# Mutating a minibinder against a RelE/ParE family toxin

The starting design is a 75-residue helical minibinder aimed at a type II toxin-antitoxin system RelE/ParE family toxin from Parasutterella.

Target: MDKVKTSLIEAEKGSQLFEIEFANQKALDELVMLPTAIRAKCFYLLERMKVDGPNLGEPFTKKIAGTGSLFEIRAKALEGIGRCIYCVCVQKRIVILHSFVKKTQKTPAKNLEIALKRYKEFINDNY

Starting design: MDYEKRFSDPSSFFDMFLDLIELIKQVEENGGSEEEKEEAKEMFEFFFEQFKKIFKKMSEEERLRVYIRIKEKLR

This is the structural model for those sequences.
Amino acid sequence: MDKVKTSLIEAEKGSQLFEIEFANQKALDELVMLPTAIRAKCFYLLERMKVDGPNLGEPFTKKIAGTGSLFEIRAKALEGIGRCIYCVCVQKRIVILHSFVKKTQKTPAKNLEIALKRYKEFINDNY
Amino acid sequence: MDYEKRFSDPSSFFDMFLDLIELIKQVEENGGSEEEKEEAKEMFEFFFEQFKKIFKKMSEEERLRVYIRIKEKLR
Repeated sequence: MDKVKTSLIEAEKGSQLFEIEFANQKALDELVMLPTAIRAKCFYLLERMKVDGPNLGEPFTKKIAGTGSLFEIRAKALEGIGRCIYCVCVQKRIVILHSFVKKTQKTPAKNLEIALKRYKEFINDNY
Repeated sequence: MDYEKRFSDPSSFFDMFLDLIELIKQVEENGGSEEEKEEAKEMFEFFFEQFKKIFKKMSEEERLRVYIRIKEKLR
């Protein structure tokens, strides 16, 4: 099986298509349970990332300093500010790790710890 | 159940599209800024284009269910 040839064919058909995965059921549940307007913006940005790539740039996405591998979606809506922490894996995979509503201007360190834990678990489970 | 198939299932994608319709109503009712209105329009156009791709793959029965849900939401 020619993995490189298959990947080129898929990329040509999809024109830089990425796929969205969730690290686990909790990560999916968190996104679905976001308030409606925040959820709508998150889904919109995820759909754009499938086509335009995972780094949409400010104000929509931002690399999380000190992590090397993690990014966050920023979804500002009437209900508040939603955050979705994700990573980009090989083969054009975007993995959603943790979603929450930011109640303050600072992102609590606990949310980053949750995302990092799920990242490590996801990587280990796939090997 | 719906949660597990949200991005790959036509019914779940339709639920996301309904969320967008609600966001658009909120922007219009709350007198959103010109930037918010333009963003909502861009979001709608993008989602609608993706919806058309999914809709073409639906069976006639799935399409009917979507039409019924749309009519119920719009009343």

Residues belong to the binder unless labelled as the target's. On helix 1, Y3 touches target V32, and F7 rests against target F22, F43 and L46. Helix 2 sets M16 on target F43, while D19 and L23 flank target A40. On helix 3, M43, F46 and F47 gather around target Y44.

All structures and binding effects here are computed rather than measured. Each mutant is made from, and compared with, the template: the best design so far.

## D19S+Q50R

Would D19S+Q50R leave the binder binding any differently from the starting template?

Prediction: Yes, more strongly. S19 gives up aspartate's salt bridge with target R39 and sits against target T36 and A37. On helix 3, R50 pairs with target E47, where glutamine had no lasting contact. The pose also shifts, and this mutant alone cannot divide the credit. Both mutations are kept.

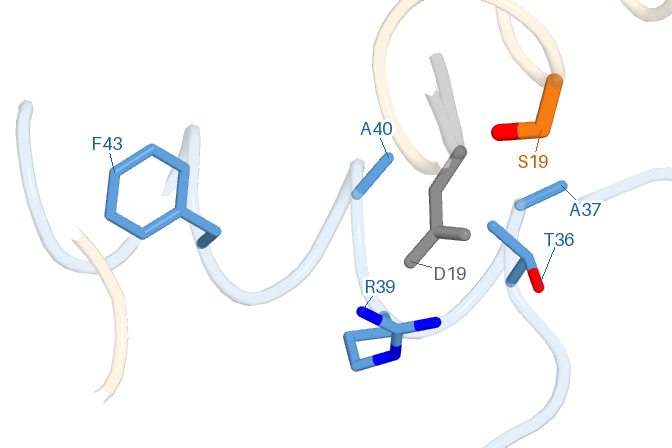
D19S near target T36, A37, R39, A40 and F43, with the old side chain gray, the new one orange and target residues blue. In every panel, a dashed line is a polar contact in that particular model; the text counts only contacts that most of the models share.

## F47M

Would F47M make modelled binding worse or better?

Prediction: Better. In the template, F47 touches target A40 and F43; methionine lies along target F43, Y44 and E47. Its flexible chain may follow this helix more easily than a rigid ring. M1 and Y3 also gain backbone hydrogen bonds to target strand residues F22 and I20. F47M is kept.

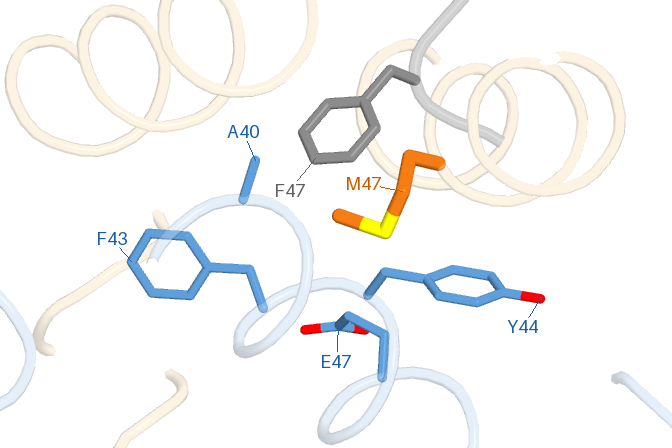
F47M with target A40, F43, Y44 and E47.

## Y3H

Is the Y3H mutant expected to bind less or more avidly than the template?

Prediction: Less avidly. Y3 nestles among target I20, F22, F43 and L46 and hydrogen-bonds to target E47. The smaller, more polar histidine finds no stable partner, the pose shifts, and the backbone bonds to the target strand disappear. Tyrosine seems to anchor this template's N-terminus, and it stays.

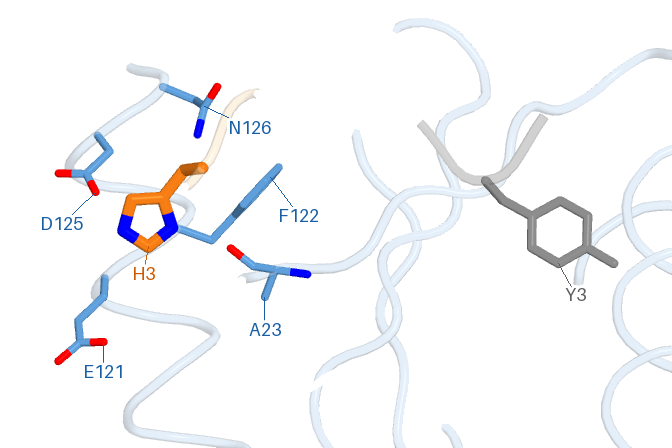
Y3H, with the old binder laid onto the new pose, and target A23, E121, F122, D125 and N126.

## L23K+M47Q

Would L23K+M47Q be preferred over the template for engaging the target?

Prediction: No, the template binds far better. L23 covers target A37 and A40, and M47 meets target F43, Y44 and E47. The mutant cannot be placed reliably, so its contacts are unknown. Polar replacements probably suit this largely nonpolar patch poorly, though either could be responsible.

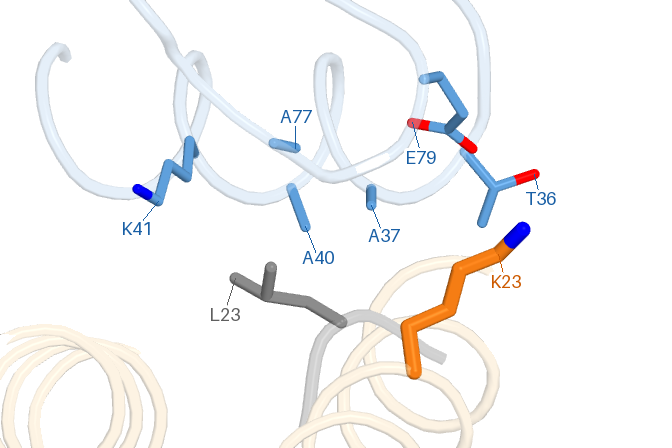
L23K laid onto the earlier pose, with target T36, A37, A40, K41, A77 and E79.

## R6F

Rank R6F against the template: which is predicted to bind more strongly?

Prediction: The mutant appears stronger. On helix 1, R6 touches only target L28, whereas F6 also reaches target V32 and F43. An uncharged ring plausibly suits this hydrophobic surface better. R6F joins the template.

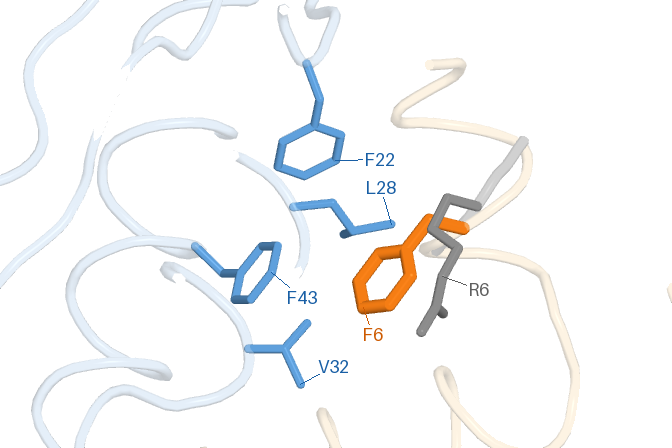
R6F with target F22, L28, V32 and F43.

## M1W

True or false: M1W is predicted to bind less tightly than the template.

Prediction: True, it binds less tightly. At the N-terminus, both residues touch target F22, N24 and Q25 and share a backbone hydrogen bond with target F22. The contacts do not explain the loss. M1 stays.

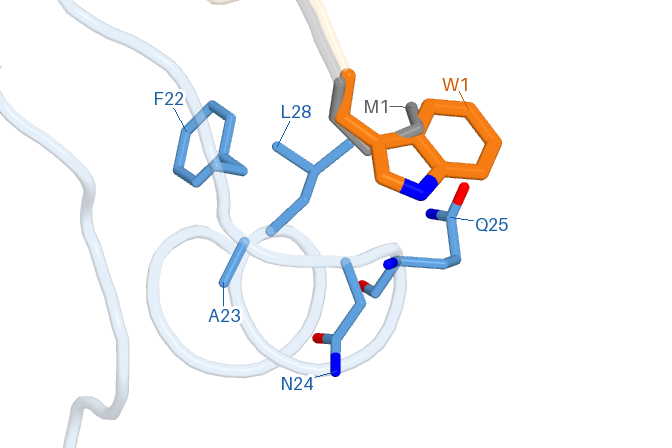
M1W with target F22, A23, N24, Q25 and L28.

## E4D+Q26R

Would E4D+Q26R be expected to bind any differently from the template?

Prediction: Yes, more weakly. On helix 1, D4 retains glutamate's salt bridge with target K50 and its closeness to the like-charged target E47. On helix 2, R26 trades glutamine's hydrogen bonds to target loop residues L78 and E79 for a salt bridge with the latter. Either change may carry the cost; neither is kept.

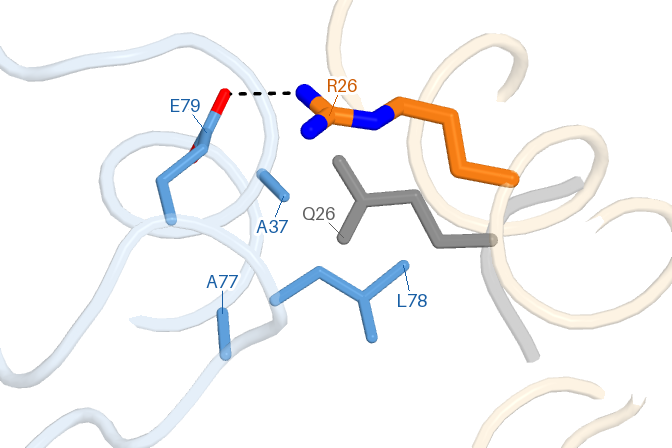
Q26R with target A37, A77, L78 and E79.

## F46K

Hypothetically, would F46K make this binder worse or better at binding?

Prediction: Far worse. F46 spans target Y44, E47 and R48, while lysine reaches only target Y44. The ring probably supplies a broad packing surface that a slender, charged chain cannot.

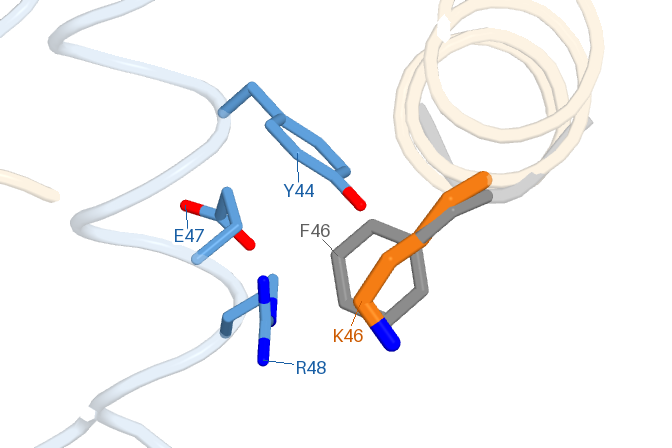
F46K with target Y44, E47 and R48.

## L20T+F46T

Is L20T+F46T predicted to bind less or more avidly than the template?

Prediction: Less avidly. Position 20 on helix 2 only grazes target A40 with either side chain. T46 keeps target Y44 and E47 but loses target R48. Shorter reach is a plausible cause, though L20T could also unsettle the binder's fold.

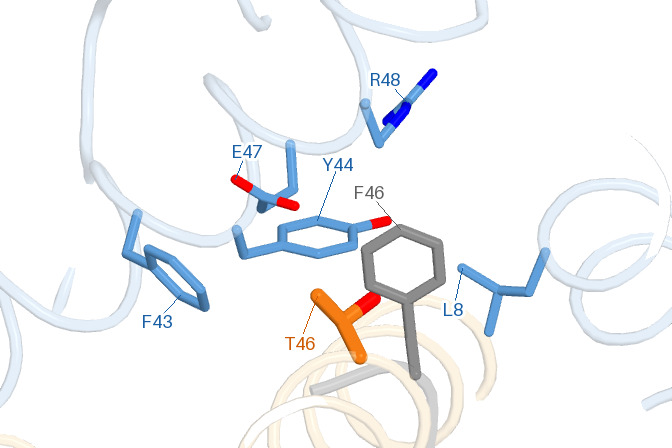
F46T with target L8, F43, Y44, E47 and R48.

## M16V+Q26Y

Would M16V+Q26Y be preferred over the template?

Prediction: No, the template binds better. The shorter V16 still meets target F43 but no longer target R39. Y26 leans on target L78 without glutamine's hydrogen bonds, and L23 slips off target A37 and K41. Helix 2 seems less well seated, through either mutation or both.

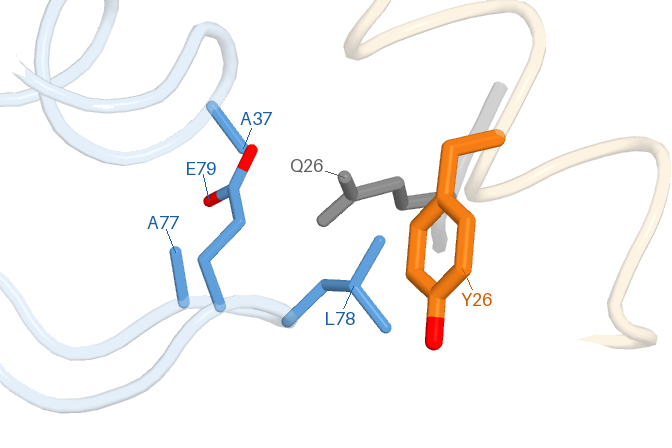
Q26Y with target A37, A77, L78 and E79.

## F46M

Rank F46M against the template: which has stronger computed binding?

Prediction: The template, by far. Methionine touches target Y44, E47 and R48 just as phenylalanine does, so those partners alone do not explain the drop. Neighbouring M47 loses target Y44, suggesting that the ring helps organize the surrounding packing.

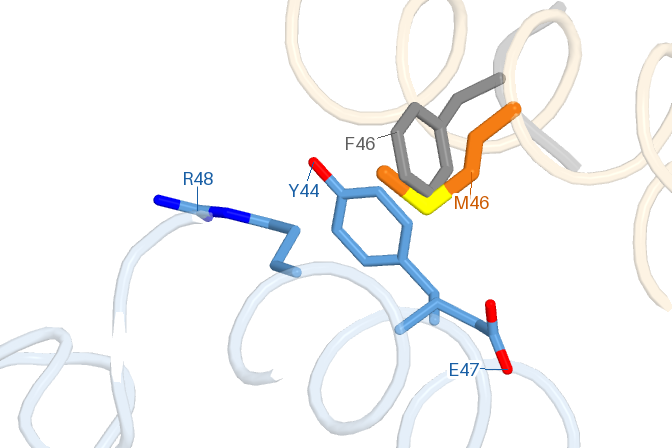
F46M with target Y44, E47 and R48.

## M43G

True or false: M43G is expected to bind less tightly than the template.

Prediction: True, far less tightly. M43 lies against target K41 and Y44, whereas glycine merely brushes the latter. Removing the side chain probably leaves a gap and may loosen helix 3.

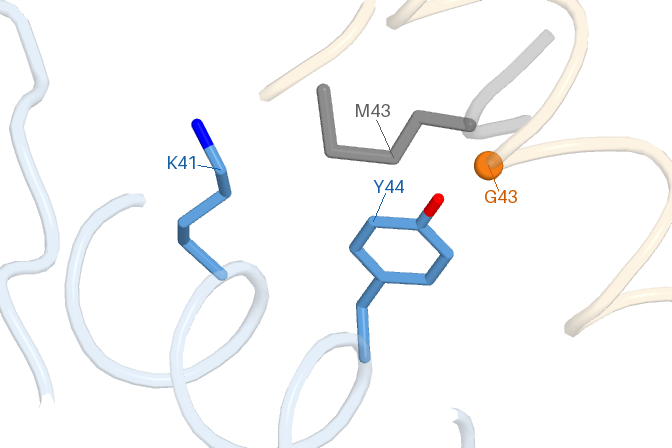
M43G with target K41 and Y44.

## F6A

Would F6A leave predicted binding any different from the template's?

Prediction: Yes, much weaker. Alanine keeps target L28 but cannot reach target V32 or F43. Arginine missed them too, which supports the idea that covering this hydrophobic patch is what phenylalanine contributes.

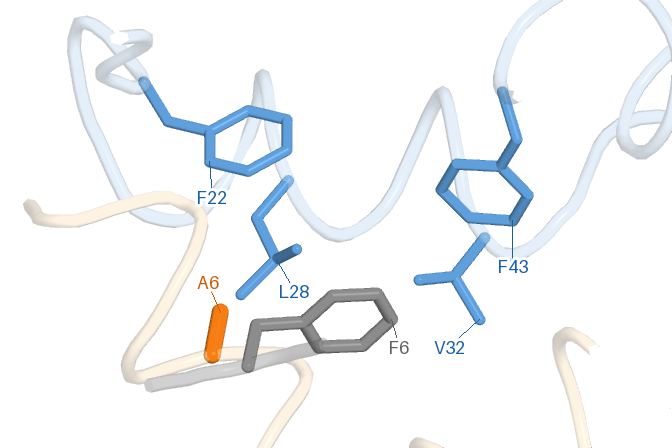
F6A with target F22, L28, V32 and F43.

## S19D

Would S19D make modelled binding worse or better?

Prediction: Far worse. Both residues touch target T36 and A40, and aspartate replaces serine's hydrogen bond to target R39 with a salt bridge. Stripping water from a carboxylate may cost more here than the pairing repays. With R50 still present, this reversal shows that S19 matters in its own right.

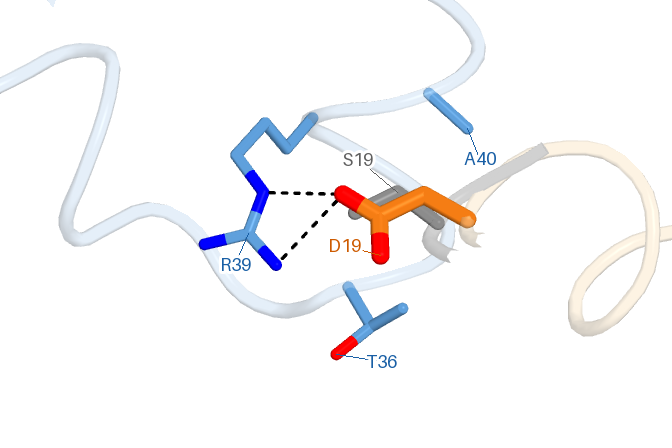
S19D with target T36, R39 and A40.

## L23F+M43Y

Is L23F+M43Y expected to bind less or more avidly than the template?

Prediction: Far less avidly. F23 keeps target A37 and A40, and Y43 meets target A40 and Y44, but both lose target K41. The rings may be too bulky here, although their separate effects are unknown.

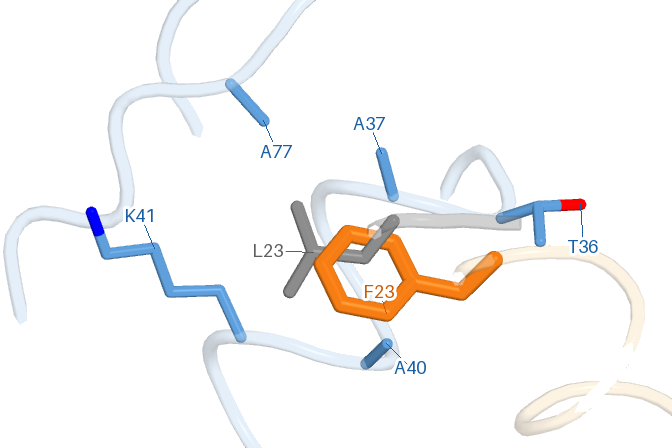
L23F with target T36, A37, A40, K41 and A77.

## Q26R+N30D

Would Q26R+N30D be preferred over the template for engaging the target?

Prediction: No, the template binds better. R26 again exchanges hydrogen bonds for a salt bridge with target E79. Further along helix 2, D30 loses asparagine's contact with target L78. Q26R is a suspect in both mutants that carry it, but is never tested alone.

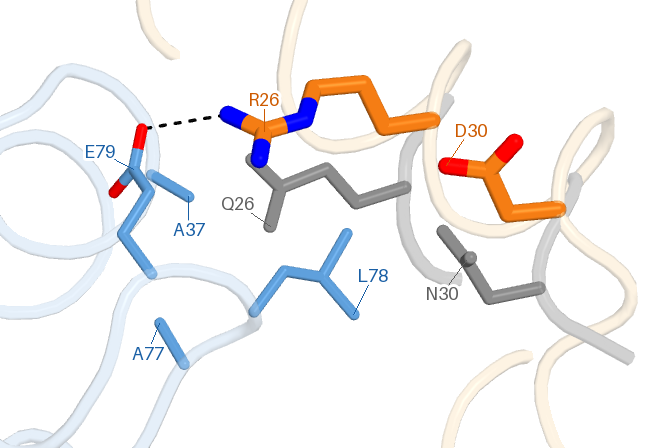
Q26R+N30D with target A37, A77, L78 and E79.

## Y3H with F6 present

Rank Y3H against the current template: which is predicted to bind more strongly?

Prediction: The mutant appears stronger. Y3 touches target I20, F22, F43, L46 and E47. In a shifted pose, H3 settles against target F22, N24, Q25 and L28, hydrogen-bonding to target Q25, while F6 gains target F22 and F7 gains target I20. Only R6F separates this template from the one Y3H set back, so F6 probably supports the new arrangement. Y3H is kept.

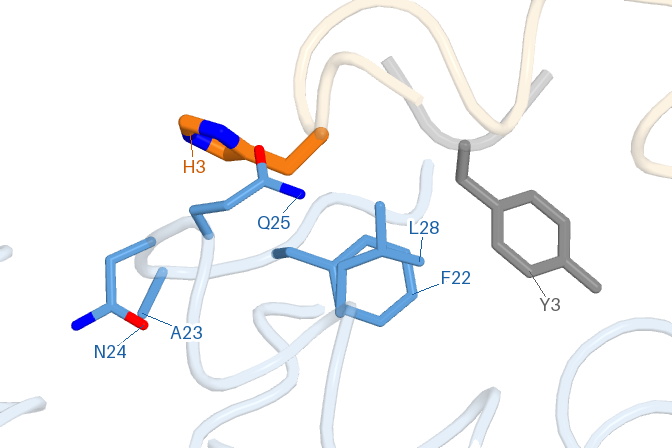
Y3H, with the old binder laid onto the new pose, and target F22, A23, N24, Q25 and L28.

## Y3H+R6F+D19S+F47M+Q50R

The best design carries these mutations. It is predicted to bind far better than the start, with a confidently modelled interface.

Final design: MDHEKFFSDPSSFFDMFLSLIELIKQVEENGGSEEEKEEAKEMFEFMFERFKKIFKKMSEEERLRVYIRIKEKLR

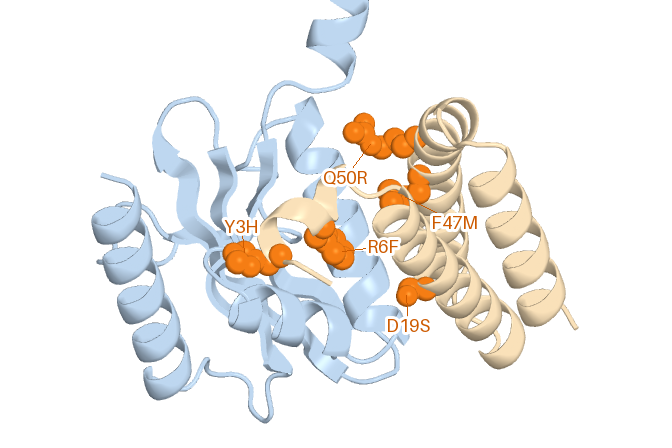
The final complex, target pale blue and binder pale orange, with side chains that differ from the start as orange spheres.

## What this target wants

The predictions favor well-fitted hydrophobic side chains along the target helix from T36 to R48. They prefer phenylalanine at 46 and methionines at 43 and 47 around target Y44, with M16 and L23 retained alongside, although those were only changed in pairs. Beside target R39, they favor small, neutral serine at 19. R50 offers a charge partner for target E47, but its own contribution is untested.

On helix 1, the favored design covers target F22 with F6 and F7. Histidine at 3 is preferred with F6, and tyrosine with R6, so a rejected mutation can be worth retrying after its neighbours change.

The predictions argue against losing the ring at 6 or 46, glycine at 43, aspartate at 19 and tryptophan at 1. Less certainly, they disfavor polar or bulkier replacements in the central patch, and arginine or tyrosine at 26.